# Interface substitutions in a nanobody designed against a DUF559 domain protein

The starting design was a nanobody modelled against two helices and an adjoining strand of a bacterial DUF559 domain-containing protein. All structures and binding effects were computed, not measured experimentally.

Target sequence: MTDRIFNKNKTKEKRRSLRQKETEAEKITWNRLRGRKFMELKFRRQYSIGEYIVDFYCPELNLVVEIDGLIHFRKENREYDKVRTEFINSLGIKVVRFRNKEVLEDIDTVLAKLKDYISDKR

Starting nanobody: QVQLVESGGGSVQAGGSLRLSCVASGDTSSITAMGWFRQAPGKEREGVAALLTDSGRTYYADSVKGRFTVSLDNAKNTVYLQMNSLKPEDTALYYCAAVVRRLWNSVVQEYEPYWGQGTQVTVSA

Predicted complex (target, then binder):
């Protein structure tokens, strides 16, 4: 397995602060996805793919859905996400992302746009 | 659509070198990463090397560090894998891969992989 090339540790305190904001958006999104409430699709939260944990995974679509948090604005984190995405894609899994801020401000618009995307691909 | 065509595979004795090439064509402007993966018979596909097209930064599997070098010729849309000090365990079908990122709509960013058909590398003891 080659994923460990890019598995770098961050300071515990910094990670904790950024994680709290990402957790809020994740909870909001999960509340709307769980129980097949979104397009009658089954999503799984914090699902493991190789050495990586993804925000949400839909087996029916073979699709990863992730929320881009504040941590992704650092150069190192952005480059890590690209390599992680390459690995996930190597397994035949598609990835879509949307910004953390958009979830916090207007989850209904985010889900409408995600529905547009999924409907176009089905 | 993006098409990837690999070349440069072949047979070589342990300690030898090979250079793989992968030419990307089609809608290449949205490629964010290119890389090489390999799959030996009966094994899962594994990443070998990756290159980020905007920064030129490279990443390698631990098993190939110091022996393999990935590089990009932007003018030719071609990624290379220089493989030195080859070992029998490097024997595999090598695939070129590219990830395309596009803003699907005002919110959704889509990441989609494209694959070549692979080129065989065989390293004999």
């Amino acid at each position: 397995m080659t994923d460990r090339i890019f598995n770098k540790n961050k300071t515990k305190e910094k990670r904790r602060s950024l994680r709290q904001k990402e957790t809020e958006a994740e909870k909001i999104t999960w509340n709307r996805l769980r129980g097949r409430k979104f397009m009658e699709l089954k999503f799984r939260r914090q699902y493991s793919i190789g050495e990586y944990i993804v925000d949400f995974y839909c087996p029916e679509l073979n699709l990863v859905v992730e929320i881009d948090g504040l941590i992704h604005f650092r150069k190192e984190n952005r480059e890590y996400d690209k390599v992680r995405t390459e690995f996930i894609n190597s397994l035949g899994i598609k990835v879509v992302r949307f910004r953390n801020k958009e979830v916090l401000e207007d989850i209904d618009t985010v889900l409408a746009k995600l529905k547009d995307y999924i409907s176009d691909k089905r | 659509q993006v098409q990837l065509v690999e070349s440069g595979g072949g047979s070589v004795q342990a300690g030898g070198s090979l250079r793989l090439s992968c030419v990307a064509s089609g809608d290449t402007s949205s490629i964010t990463a290119m890389g090489w993966f390999r799959q030996a018979p009966g094994k899962e596909r594994e990443g070998v090397a990756a290159l980020l097209t905007d920064s030129g930064r490279t990443y390698y599997a631990d098993s190939v560090k110091g022996r393999f070098t990935v590089s990009l010729d932007n003018a030719k849309n071609t990624v290379y894998l220089q493989m030195n000090s080859l070992k029998p365990e490097d024997t595999a079908l090598y695939y070129c891969a590219a990830v395309v990122r596009r803003l699907w709509n005002s919110v959704v960013q889509e990441y989609e992989p494209y694959w070549g058909q692979g080129t065989q590398v065989t390293v004999s003891a």

Numbering is sequential along each chain rather than by an antibody scheme. The binder's CDR2 loop met target E79, K82 and V83, while framework residues lay further along that helix. CDR3 paired with the backbone of target V95 and R97 and covered the helix bearing K113 and Y117. Each design was compared with its parent, the best design up to that point.

## CDR3 and CDR2 against the helices

W104F was predicted to make the binder stick about as tightly as before. Phenylalanine kept the tryptophan's packing against target Y117 and D120 and also reached D116, although binder E110 lost its hydrogen bond to Y117. A smaller aromatic ring appeared sufficient.

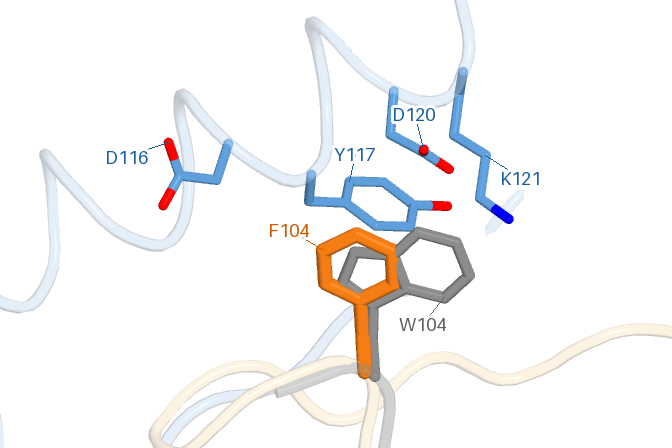
W104F beside target D116, Y117, D120 and K121, with the old side chain gray, the new one orange and target residues blue. These views use one predicted model apiece and draw its polar contacts as dashes; the text follows the consensus of the predictions, so the two can differ.

With E110R, predicted binding fell sharply. The glutamate had packed against and hydrogen-bonded to target Y117 and formed a salt bridge with K121. The variant could not be placed reliably, but reversing the charge beside that lysine plausibly turned attraction into repulsion.

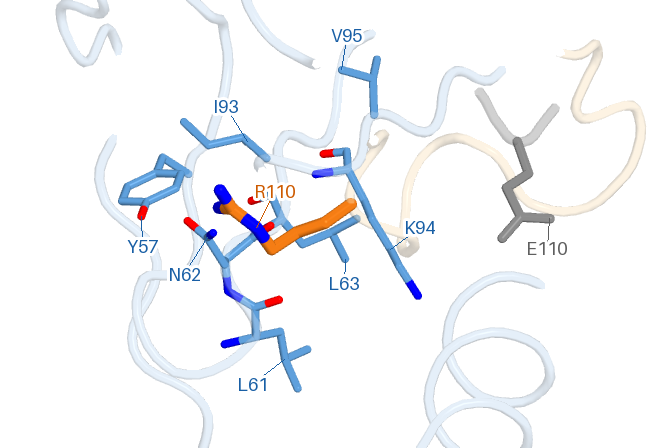
E110R laid onto the parent's pose, with target residues including I93, K94 and V95.

The S55T substitution seemed to do little to computed binding. Serine and threonine both hydrogen-bonded to target E79, so the hydroxyl kept its role and the added methyl brought no evident benefit.

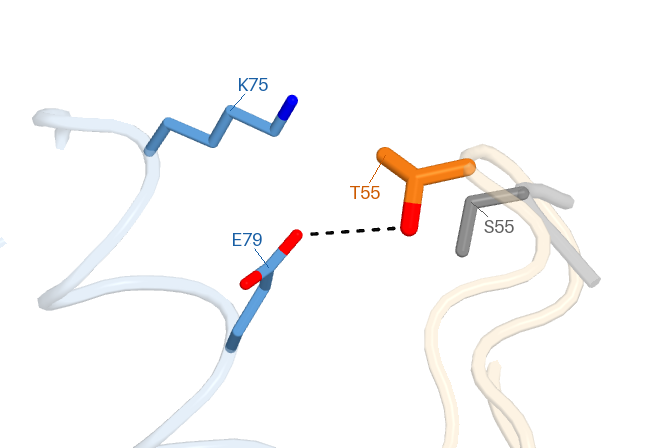
S55T with target K75 and E79.

W104K left the binder's predicted hold far looser than the parent's. No dependable bound arrangement emerged. Although lysine could in principle pair with target D120, it lacks the broad ring that had rested against that residue and Y117, which was probably more important.

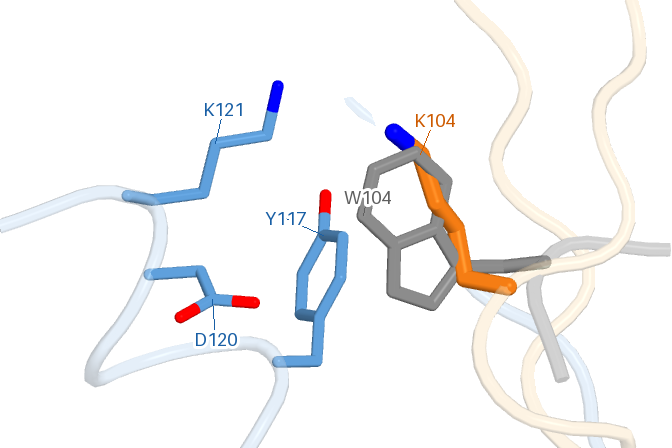
W104K with target Y117, D120 and K121.

Of the parent and W104F/V107F, the better predicted binder was the parent. Binder F104 packed as it had alone, while F107 kept the valine's contacts with target F98, V110 and K113 and added E102 and T109. Because W104F had been neutral, V107F was the likely cause: the ring may have fitted poorly despite touching more residues.

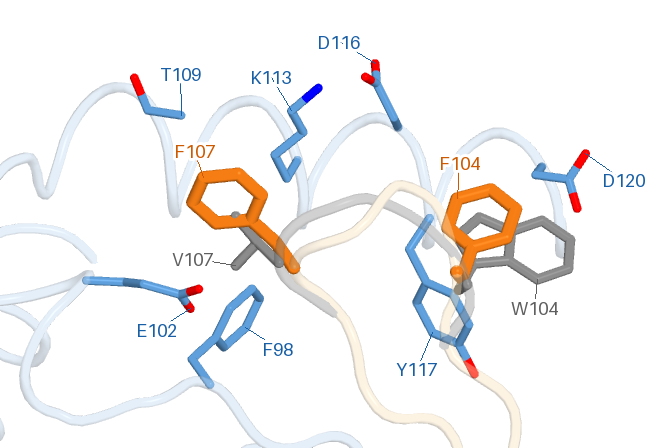
W104F/V107F with target residues including F98, E102, K113 and Y117.

## Along the target helix from K82 to S90

Once the binder acquired G35D, the complex was predicted to be less stable. This CDR1 glycine had only grazed target E86. Aspartate pressed a negative charge against that glutamate, suggesting electrostatic repulsion.

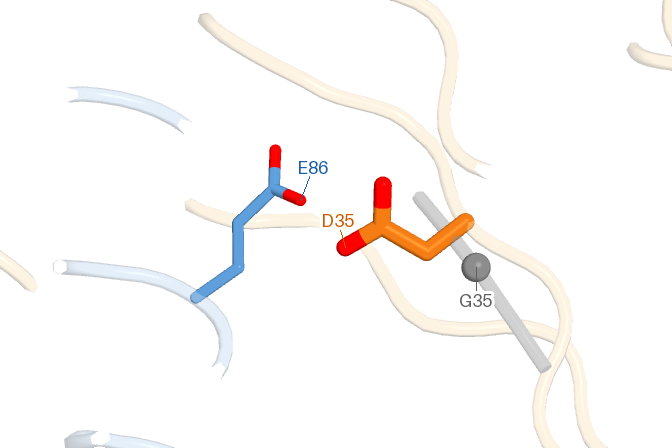
G35D with target E86.

Put simply, P113M made the modelled binder stick more tightly. The CDR3 proline had contacted target N89, whereas methionine spanned E86, N89 and S90, and binder Y111 gained a backbone hydrogen bond to N89. The longer, flexible side chain probably covered the helix better. This design became the parent.

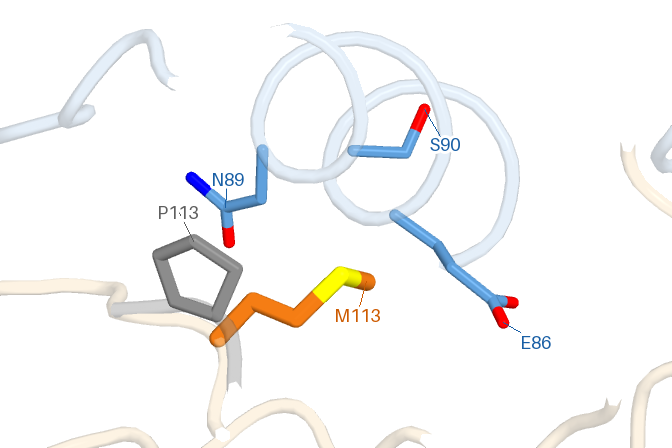
P113M with target E86, N89 and S90.

Predicted binding stayed about level with D54E. Both acids formed a salt bridge from CDR2 to target K82, whose flexible side chain presumably accommodated the extra length.

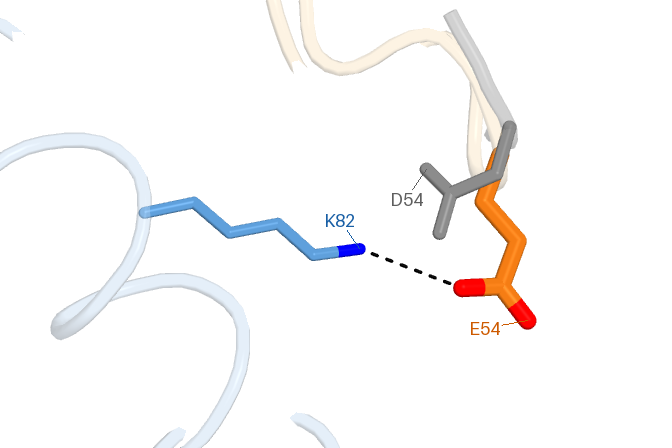
D54E with target K82.

## The patch around target F98

The V107W substitution seemed to hurt predicted binding badly. Tryptophan reached target E102 and T109 but lost the valine's contact with F98. Hydrogen bonds from binder E110 to target Y117 and from binder Y111 to target N89 also disappeared, although Y111 gained one to target R97. As with phenylalanine, the site appeared ill suited to a bulky ring.

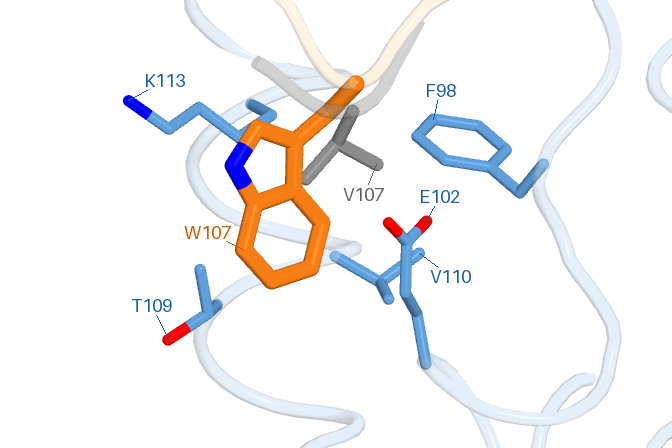
V107W with target F98, E102, T109, V110 and K113.

## Packing and polar contacts on both helices

R57I/M113T loosened the computed hold on the target. Isoleucine still lay against target E79 but could not form the arginine's salt bridge. Threonine hydrogen-bonded to target N89 while giving up the methionine's contacts with E86 and S90, and binder Y111 stopped packing against target V95. Either substitution, or both, could have been responsible.

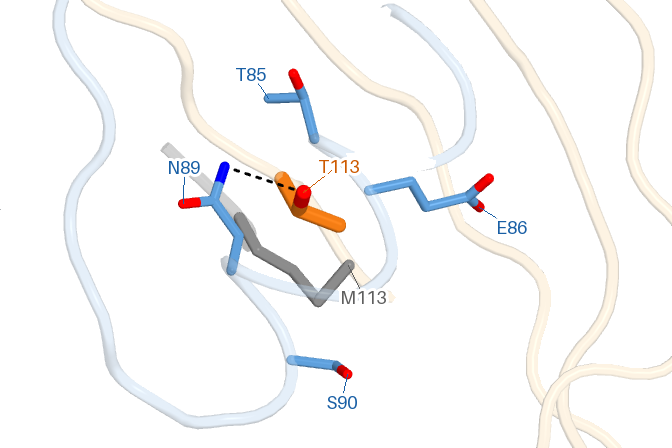
M113T with target T85, E86, N89 and S90.

Between the parent and W104Y, neither was clearly the better predicted binder. Tyrosine stayed against target Y117 and D120, exchanged a contact with D116 for one with K121, and hydrogen-bonded to D120. Another aromatic residue was thus tolerated, but the new bond gave no clear advantage, and the parent was retained.

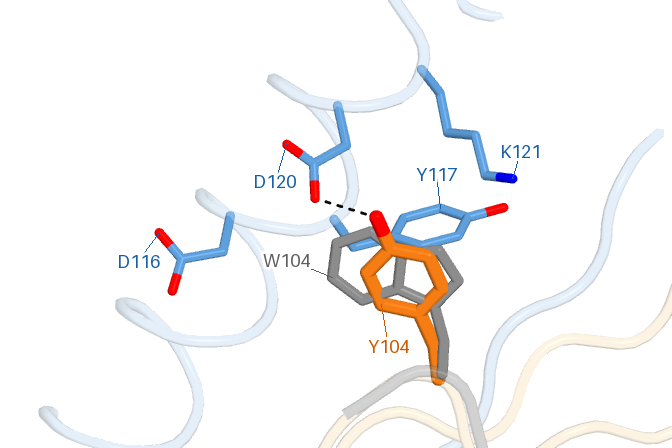
W104Y with target D116, Y117, D120 and K121.

With S55A/V99P in the binder, the complex was expected to be much less stable. The contacts did not explain this: position 55 only brushed target E79 in both designs, and position 99 remained against target E86. Proline may have strained the base of CDR3, but its effect was not separated from that of S55A.

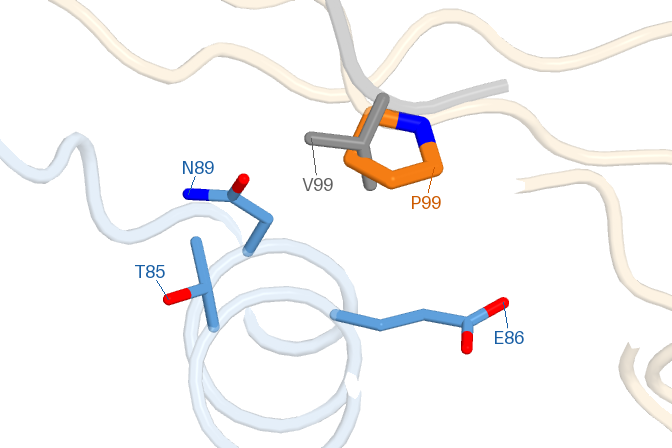
V99P with target T85, E86 and N89.

V99I was predicted to make the binder stick less tightly. Isoleucine kept the valine's contact with target E86 and added T85. No lost contact accounted for the decline, though the larger side chain may have crowded the helix.

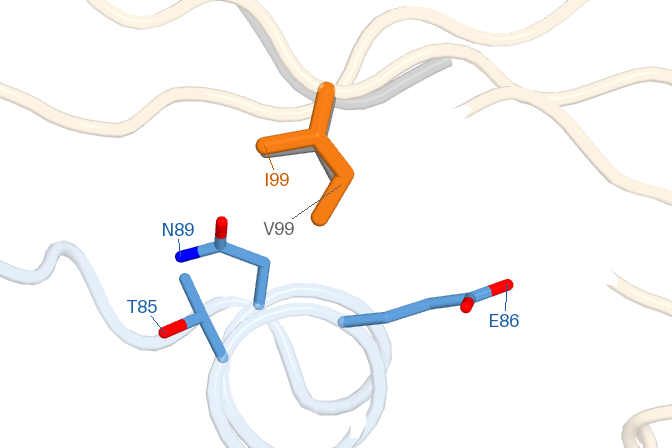
V99I with target T85, E86 and N89.

## The target strand and its neighbouring helices

Computed binding went up with W104Y/Q109Y. Binder Y104 again hydrogen-bonded to target D120. Binder Y109 preserved the glutamine's backbone pairing with target R97 and added a hydrogen bond to R99. Since W104Y alone had been neutral on the same parent, the gain probably came from Q109Y, at least alongside Y104. Both substitutions were carried forward.

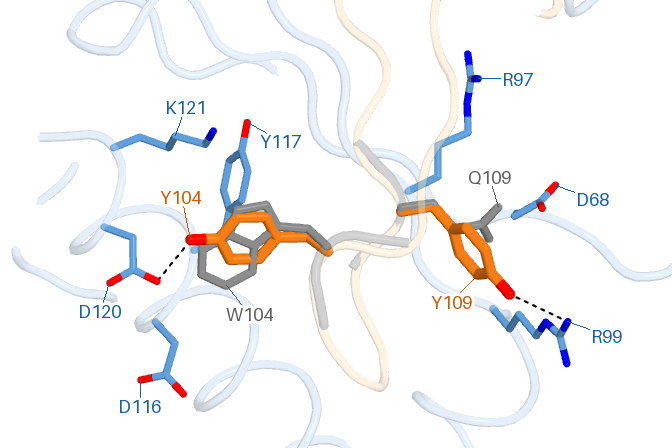
W104Y/Q109Y with target residues including R97, R99, Y117 and D120.

The Y59R substitution seemed to help predicted binding. Arginine maintained the CDR2 tyrosine's packing against target V83 and added a salt bridge to E86. Its long aliphatic stem and positive tip apparently suited a hydrophobic residue lying beside an acidic one, and it was kept.

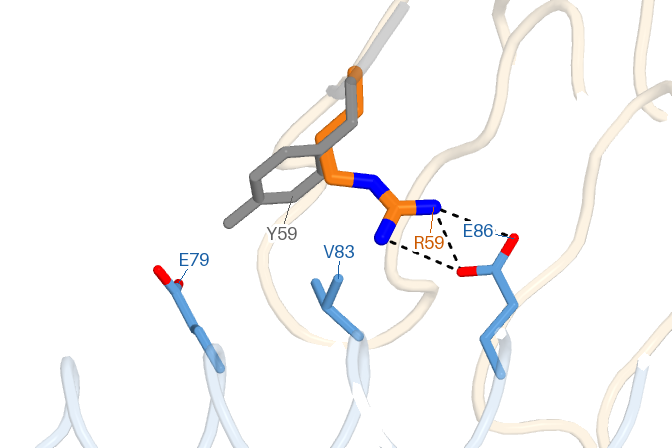
Y59R with target E79, V83 and E86.

## The interface as a whole

The best design overall carried Y59R/W104Y/Q109Y/P113M and was predicted to bind far better than the start. Its interface was modelled with confidence and included salt bridges from binder E110 and E112 to target K94. The hydrogen bond from binder Y109 to target R99 was absent, leaving that explanation for the earlier gain uncertain.

Final nanobody: QVQLVESGGGSVQAGGSLRLSCVASGDTSSITAMGWFRQAPGKEREGVAALLTDSGRTRYADSVKGRFTVSLDNAKNTVYLQMNSLKPEDTALYYCAAVVRRLYNSVVYEYEMYWGQGTQVTVSA

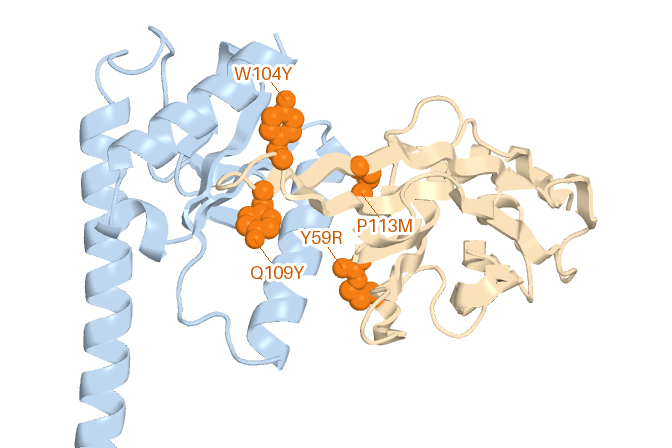
The final complex, with the target pale blue, the binder pale orange and side chains that differ from the start as orange spheres.

The predictions favored a binder whose CDR3 paired with the target strand through the backbones of Y109 and Y111. Around that pairing, they favored an aromatic ring at binder position 104, compact valines at 99 and 107, and methionine at 113 to lie along the helix. Complementary charges completed the interface: binder R57 and R59 faced target E79 and E86, while acids at binder positions 54 and 110 faced target K82 and K121.

The predictions argued against an acid at binder position 35, lysine at 104, arginine at 110, and extra bulk at 99 or 107, where reaching more target residues did not mean a better fit. R57I/M113T and S55A/V99P were disfavored as pairs.